Researcher: The target is a bacterial carboxymuconolactone decarboxylase.

Target sequence: MAIAGTQAARRKPMAENDELRDKALEVMVQLFGGGVKGEAMPARELAPEFFELASTFCFGGFWARPGLDLRSRSLCTVAQLAALGRSDELKIHLQGALNLGVSREELLEVLMQTSQYTGIPAAVAALNAAAEVLAPA

Starting binder: RRRFFFFNLETIAAMAARIERMFASSGSSSSSSSKKESKRIYRRFQRIVEKFEAGEADEATAEEAQALFLQALALRRRRR

Co-folded model of the target and the binder:
């Protein structure tokens, strides 16, 4: 039997985009599979190809990299969005962190700590936005 | 208000296709019980696809879809 079917040397480069899409899907299901609170995303209906490419780039290209686990990446993302004042995206990723098993208490610590380098008003704004996701039942 | 911006029919179909690809490579190392479990996961996921196609999916359907997909990922990791 020939060894013509040897490993990666036989794979076509054109399948690399499909692999990234698979990785992105696996990440997004773990982060968002339980649903995301908030308004429907009309931009997704308006520009679906853009959102496909953006999802593949973000989740397949970086979130799926093995050098940092999903939980740690989620904490970094929450801190970044809080610091940037991106409240809609922050709410999405707070729910994503909860889906990964990050506790409400841990997320509050992340948000409060942002005050050290972004200022108290920015941290308060992030906490106000977060109340919609983290408030007790 | 709850909105499932991620789980629409297109996404559910992509998840089903991914589950199928996860288990389509039936390497000689796959056990009979592992093949049986993966087939069960796939069949249950197909019923979810049908609910989305019929417009009958709700929050519980989406939660079940996620749970089945995570089971598929766990099974893939455990195969030897």
């Amino acid at each position: 039997m020939a060894i013509a079917g040897t490993q990666a040397a036989r794979r076509k480069p054109m399948a690399e985009n499909d692999e990234l899409r698979d990785k992105a899907l696996e990440v997004m299901v773990q982060l968002f599979g339980g649903g995301v609170k908030g308004e429907a995303m009309p931009a997704r209906e308006l520009a679906p190809e853009f959102f496909e490419l953006a999802s593949t780039f973000c989740f397949g290209g970086f979130w799926a990299r093995p050098g940092l686990d999903l939980r740690s990446r989620s904490l970094c993302t929450v801190a970044q969005l809080a610091a940037l004042g991106r409240s809609d995206e922050l709410k999405i990723h707070l729910q994503g962190a909860l889906n990964l098993g990050v506790s409400r208490e841990e997320l509050l610590e992340v948000l409060m700590q942002t005050s050290q380098y972004t200022g108290i008003p920015a941290a308060v704004a992030a906490l106000n936005a977060a109340a919609e996701v983290l408030a007790p039942a | 208000r709850r909105r499932f911006f991620f789980f629409n029919l297109e996404t559910i179909a992509a998840m089903a296709a991914r589950i199928e690809r996860m288990f389509a490579s039936s390497g000689s190392s796959s056990s009979s019980s592992s093949k049986k479990e993966s087939k069960r996961i796939y069949r249950r996921f197909q019923r979810i696809v049908e609910k989305f196609e019929a417009g009958e999916a709700d929050e519980a359907t989406a939660e079940e879809a996620q749970a089945l997909f995570l089971q598929a990922l766990a099974l893939r990791r455990r195969r030897r």

Modeller: Every structure and outcome here comes from computation, and none from measurement.

Researcher: What does the binder edit p.Asn8Tyr do in the first round?

Modeller: The variant is expected to be a much weaker binder. Asn8 sits in a binder loop without lasting target contact, and with tyrosine there is no reliable model of the complex. The contacts don't explain this, though asparagine may help shape the loop. The starting sequence remains the working design.

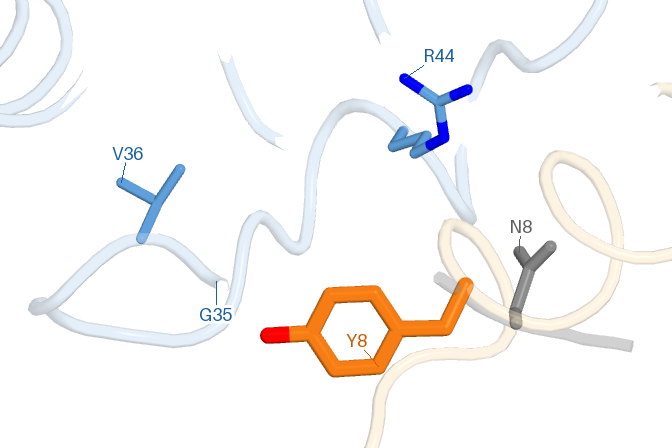
The p.Asn8Tyr variant is overlaid on the earlier pose near target Gly35, Val36 and Arg44, with the old side chain gray, the new one orange and target residues blue. Only one of the repeated predictions is pictured each time, with dashes for its possible hydrogen bonds; some don't hold up in repeat predictions, and the text doesn't count them.

Researcher: What about p.Ala62Leu/p.Gln66His/p.Phe69Val?

Modeller: Expect a far weaker binder. All three sit in the binder's third helix. Ala62 grazes target Gly33, Gln66 rests on that glycine and hydrogen-bonds to the backbone of Val29 and Gly34, and Phe69 covers target Leu25, Glu26 and Val29. The variant cannot be placed with confidence. Valine may cover too little surface, but no edit is isolated, and none is kept.

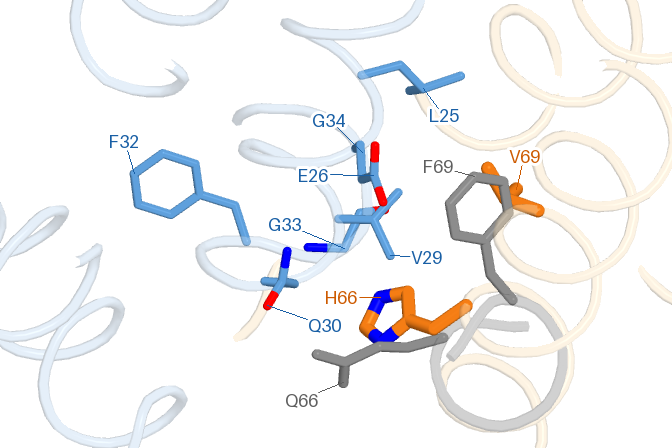
The edits p.Gln66His/p.Phe69Val appear with target Leu25, Glu26, Val29, Gly33 and Gly34.

Researcher: And p.Ala14Leu, in the binder's first helix?

Modeller: Predicted binding is about the same. Leucine only brushes target Leu25, as alanine does, so the extra hydrophobic bulk seems to go unused. Ala14 stays.

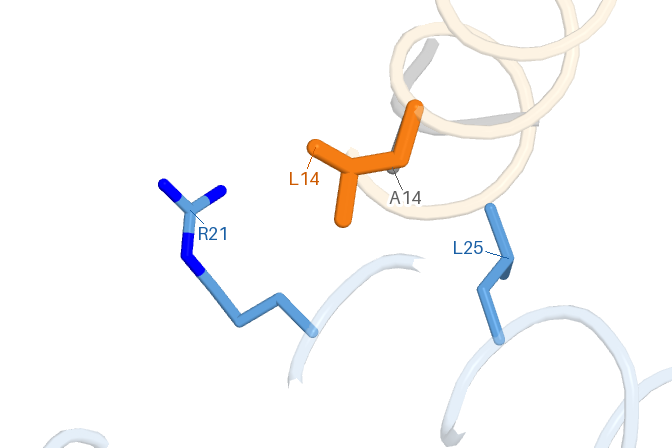
The edit p.Ala14Leu is shown beside target Arg21 and Leu25.

Researcher: How does p.Ala14Val compare?

Modeller: It is expected to be a weaker binder than the working design. Alanine's light touch on target Leu25 gives way to an uncertain pose. Since the larger leucine is tolerated, size is an unlikely cause. Valine branches close to the backbone and may suit the helix less well, so alanine remains.

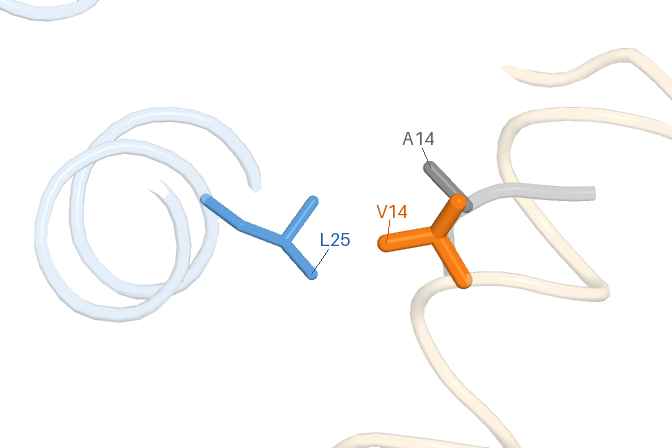
The edit p.Ala14Val is drawn with target Leu25.

Researcher: What happens with p.Arg1Pro/p.Ala14Val/p.Phe69Met?

Modeller: The prediction is a weaker binder, so the set is dropped. Proline cannot form the salt bridge that binder Arg1 makes with target Glu39, and methionine replaces the ring lying on target Leu25, Glu26 and Val29. No dependable pose emerges. Valine at 14 is already unfavorable alone, so the other edits can't be judged.

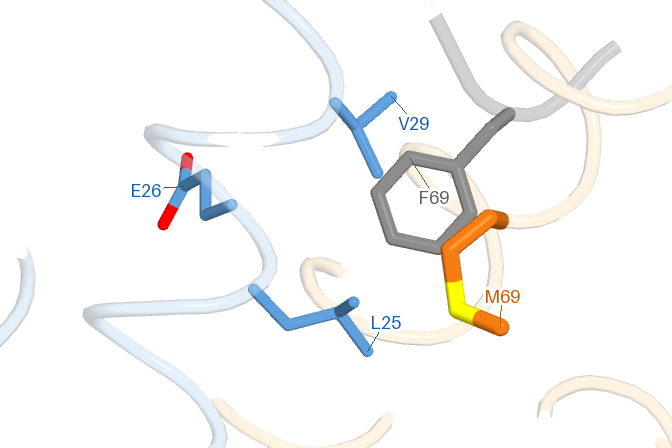
The edit p.Phe69Met appears against target Leu25, Glu26 and Val29.

Researcher: And p.Phe4Leu/p.Phe6His/p.Arg18Glu?

Modeller: This is expected to be a weaker binder, and it sits differently. In the binder's opening loop, position 4 loses a faint contact with target Gly35, while position 6 leaves target Met28, Val29 and Phe32 for Lys37. In the first helix, Arg18 forms salt bridges with target Asp22 and Glu26. Its replacement, glutamate, pairs with the target's Arg21 and rests on Leu25, but lies near the like charge of Asp22. Charge repulsion and lost hydrophobic contact could both contribute. Nothing carries forward.

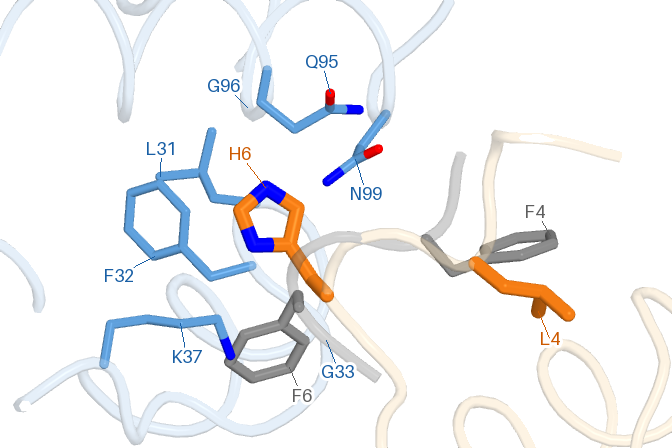
With the old binder overlaid on the new pose, p.Phe4Leu/p.Phe6His appears near target Leu31, Phe32, Gly33 and Lys37.

Researcher: What does p.Arg1Lys give?

Modeller: No appreciable change in binding is expected. Lysine at the binder's tip finds no regular partner, and the salt bridge to target Glu39 disappears. That exposed pairing probably contributes little. The working design keeps Arg1.

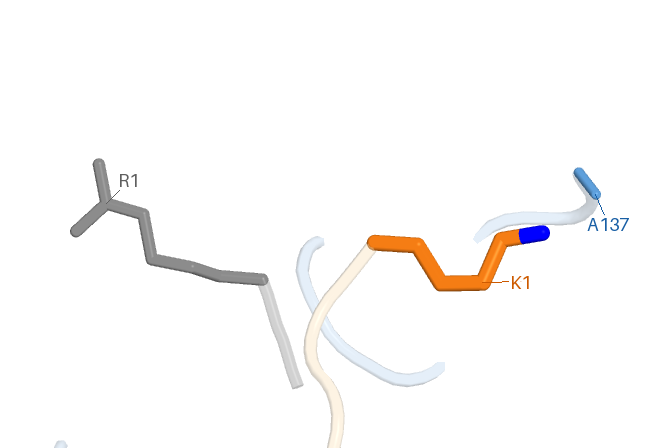
The edit p.Arg1Lys is shown with target Ala137, the old binder overlaid on the new pose.

Researcher: What about p.Gln66Asn?

Modeller: That is expected to be a stronger binder, and it becomes the working design. The shorter amide still rests on target Gly33 but gives up the hydrogen bonds to the backbone of Val29 and Gly34. The pose shifts, and binder Arg18 now also lies against target Glu26. Asparagine may let the helices settle into a fit worth more than those bonds.

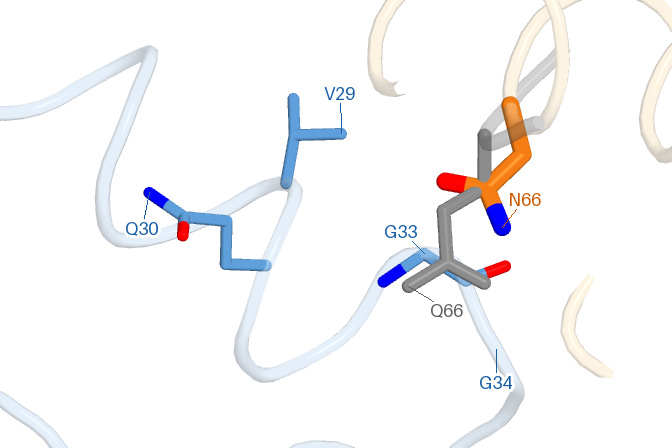
The edit p.Gln66Asn is drawn with target Val29, Gln30, Gly33 and Gly34.

Researcher: How does p.Leu73Lys fare?

Modeller: A much weaker binder is expected. Leu73, in the binder's third helix, lies against target Glu26 and Gln30, and the lysine variant has no trustworthy pose. A positive charge near glutamate might look attractive, but this spot seems to need nonpolar contact with the carbon portions of those side chains. Leucine stays.

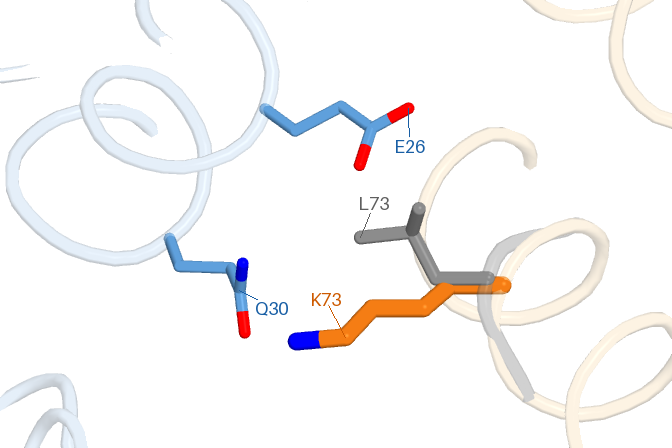
The p.Leu73Lys variant is overlaid on the earlier pose beside target Glu26 and Gln30.

Researcher: And p.Arg18Lys?

Modeller: The predictions make it a weaker binder. Lysine keeps both the packing and the salt bridges with target Asp22 and Glu26, so the contacts don't account for the loss. Arginine's broad, flat charged group may span the two acids better, and it is retained.

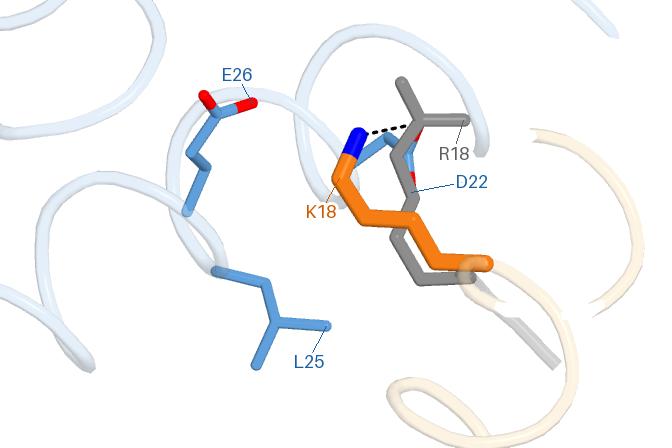
The edit p.Arg18Lys appears with target Asp22, Leu25 and Glu26.

Researcher: What comes of p.Phe5Gly?

Modeller: A stronger binder is expected, and Gly5 joins Asn66 in the working design. Phe5, in the binder's opening loop, leans on target Val36, whereas glycine hardly reaches it, and the pose shifts. Less contact doesn't itself explain a gain. Perhaps a smaller, more flexible residue lets neighboring Phe6 and Phe7 sit more comfortably.

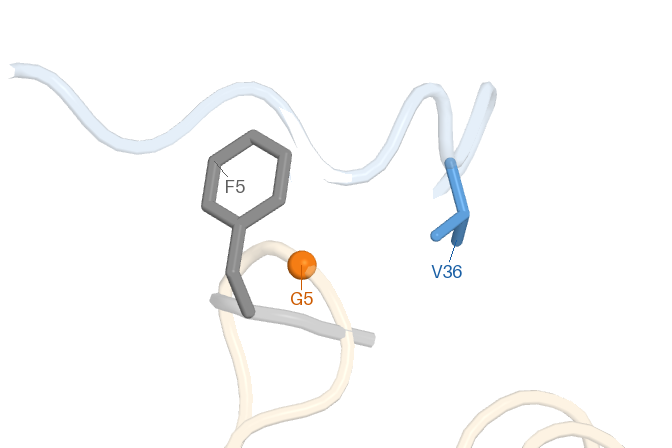
The edit p.Phe5Gly is shown next to target Val36.

Researcher: What about p.Phe6His/p.Leu70Phe/p.Leu73Ile?

Modeller: Together they are expected to give a far weaker binder, and are discarded. Binder Phe6 covers target Met28, Val29 and Phe32, Leu70 meets target Gln30, and Leu73 meets Glu26 and Gln30. The variant's placement is uncertain. Histidine may be too polar for its patch, or the reshaped helix surface may fit badly, but this round cannot separate them.

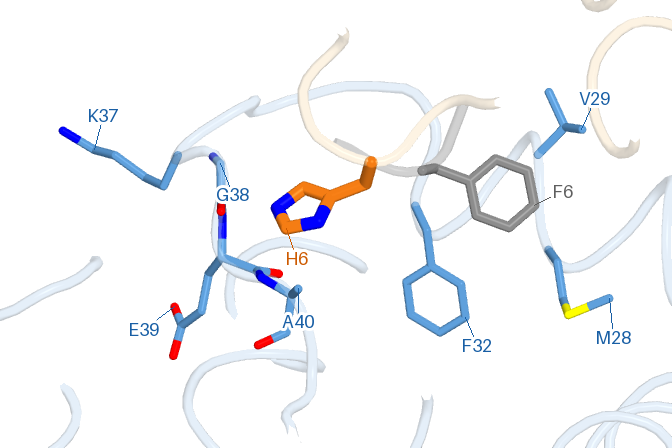
With the variant overlaid on the earlier pose, p.Phe6His appears near target Met28, Val29, Phe32 and Lys37.

Researcher: And p.Asn66Ser?

Modeller: Serine is expected to make a weaker binder. It still sits on target Gly33, so the contacts offer no clear reason. With glutamine also less favorable, asparagine may be the best-fitting size of the three against the target's glycine loop. Asn66 is kept.

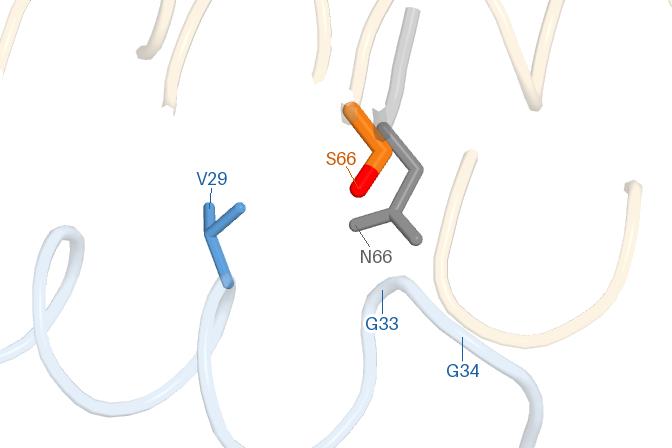
The edit p.Asn66Ser is drawn with target Val29, Gly33 and Gly34.

Researcher: What does p.Phe7Tyr/p.Ala14Trp/p.Phe69Lys do?

Modeller: The expectation is a much weaker binder, with no convincing pose. In the working design, Phe7 rests on target Gly33, Ala14 skims Leu25, and Phe69 lies across Glu26 and Val29. Putting a charge against that valine could be costly, but so could the added hydroxyl or the bulky tryptophan. None is adopted.

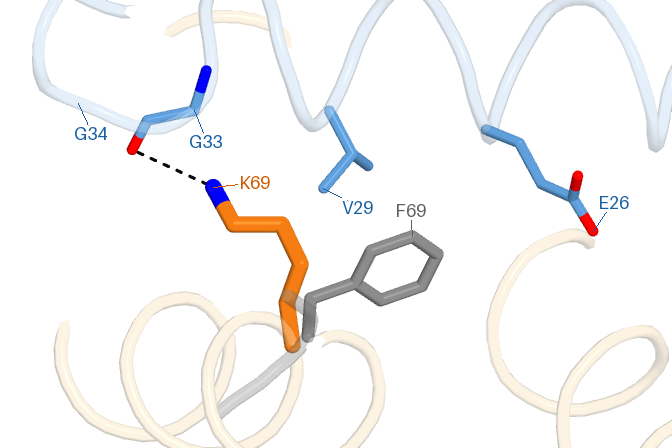
The edit p.Phe69Lys appears with target Glu26, Val29, Gly33 and Gly34.

Researcher: How about p.Phe4Ile/p.Ala13Asp/p.Glu63Gln?

Modeller: This variant is expected to be a stronger binder, and all three edits enter the working design. Loop position 4 loses its slight touch on target Val36. Positions 13 and 63, in the binder's first and third helices, have no persistent target contact before or after. Binder Phe6, however, now extends onto target Gly33. The benefit looks indirect, and no single edit can take the credit.

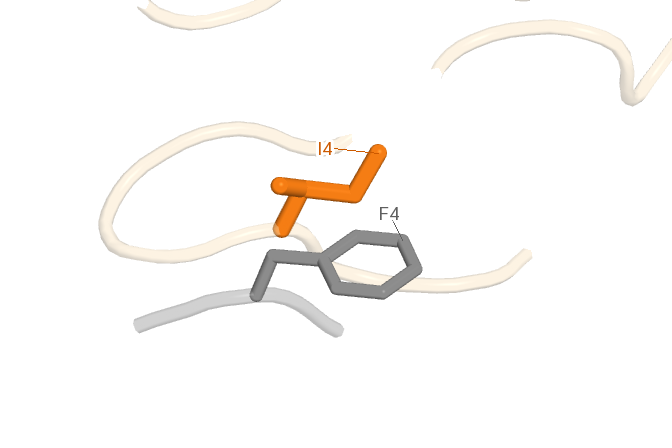
The edit p.Phe4Ile is shown, with no target residue near enough to be drawn.

Researcher: And p.Phe69Leu?

Modeller: It is expected to be a far weaker binder. Binder Phe69 spans target Glu26 and Val29, and with leucine the complex can't be modelled reliably. Hydrophobicity alone seems insufficient, and the ring's broad, flat face probably matters. That fits the earlier valine, methionine and lysine variants, though each carried other edits. Phenylalanine stays.

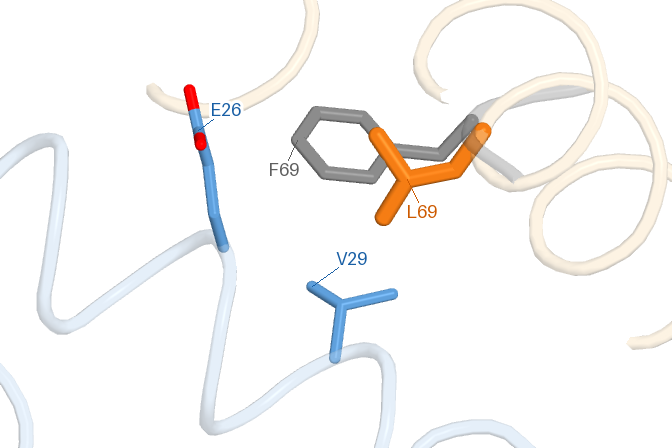
The p.Phe69Leu variant is overlaid on the earlier pose beside target Glu26 and Val29.

Researcher: What happens with p.Phe6Leu/p.Arg21Met/p.Met22Phe?

Modeller: A much weaker binder is predicted, so the working design stands. Leucine replaces the ring on target Met28, Val29, Phe32 and Gly33. In the binder's first helix, Arg21 loses the charge that pairs it with target Asp22, and a bulky ring replaces Met22, which just reaches target Glu26. The resulting pose is unclear, and any of these edits could be responsible.

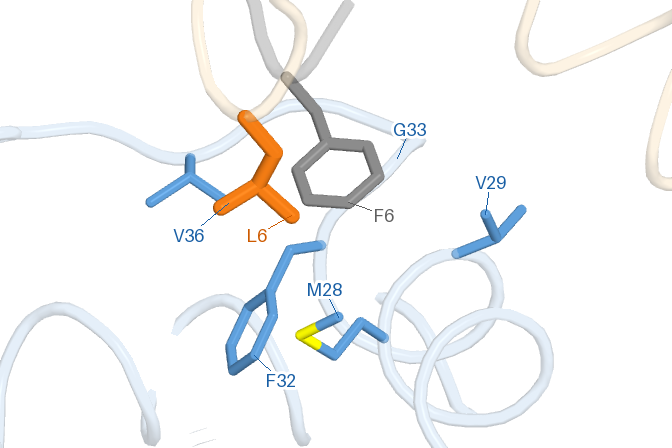
The edit p.Phe6Leu is drawn with target Met28, Val29, Phe32, Gly33 and Val36.

Researcher: And p.Phe6Gln/p.Ala14Val/p.Met15Phe?

Modeller: That set is expected to be a far weaker binder, again without a credible pose, and it is left out. Polar glutamine seems ill suited to the hydrophobic patch under binder Phe6, and valine at 14, beside target Leu25, is unfavorable alone. A rigid ring may also crowd the spot where binder Met15 meets target Leu25 and Val29. Their separate effects are unknown.

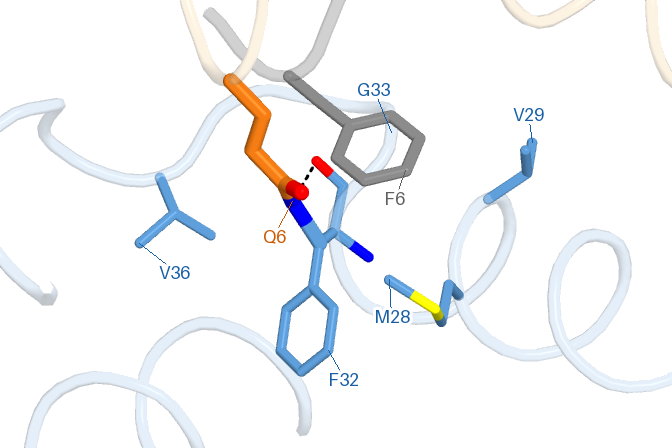
The edit p.Phe6Gln appears with target Met28, Val29, Phe32, Gly33 and Val36.

Researcher: What about p.Met15Leu?

Modeller: Expect a weaker binder. Leucine in the first helix touches target Leu25 and Val29 just as methionine does, so the contacts leave the difference unexplained. Methionine's flexible, unbranched chain may follow that surface more closely. Met15 remains.

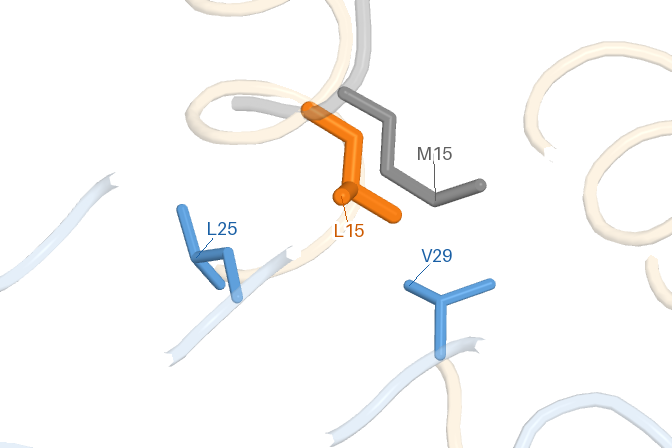
The edit p.Met15Leu is shown against target Leu25 and Val29.

Researcher: Which design comes out best overall?

Modeller: The one carrying p.Phe4Ile/p.Phe5Gly/p.Ala13Asp/p.Glu63Gln/p.Gln66Asn. It is expected to be a much stronger binder than the start, and its interface is modelled with confidence.

Final binder: RRRIGFFNLETIDAMAARIERMFASSGSSSSSSSKKESKRIYRRFQRIVEKFEAGEADEATAQEANALFLQALALRRRRR

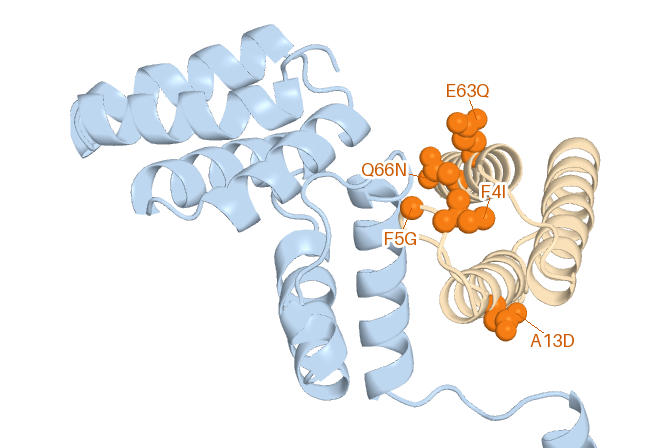
The whole final complex shows the target in pale blue and the binder in pale orange, with side chains that differ from the start as orange spheres.

Researcher: So what does this target want from a binder?

Modeller: The predictions favor close coverage of the target helix from Asp22 to Phe32 and the glycine loop after it. The hydrophobic patch around target Val29 takes binder Phe6, Met15 and Phe69, with Phe7 on neighboring Gly33. Single edits support the ring at 69 and the flexible chain at 15, while Phe6 and Phe7 are only ever changed alongside other residues. Binder Leu70 and Leu73 supply nonpolar contact with target Gln30, and Leu73 also meets Glu26.

The target's acidic Asp22 and Glu26 pair with binder Arg18, Arg21 and Arg76, and arginine is favored over lysine at 18. By the glycine loop, the predictions prefer asparagine at binder position 66 and glycine over phenylalanine at 5, even though both give up contacts.

They disfavor lysine at binder position 73, leucine at 15 or 69, serine at 66, valine at 14 and tyrosine at 8, and probably an acid at 18. Keeping the charge or hydrophobicity of a side chain is often not enough here, because its shape also seems to matter.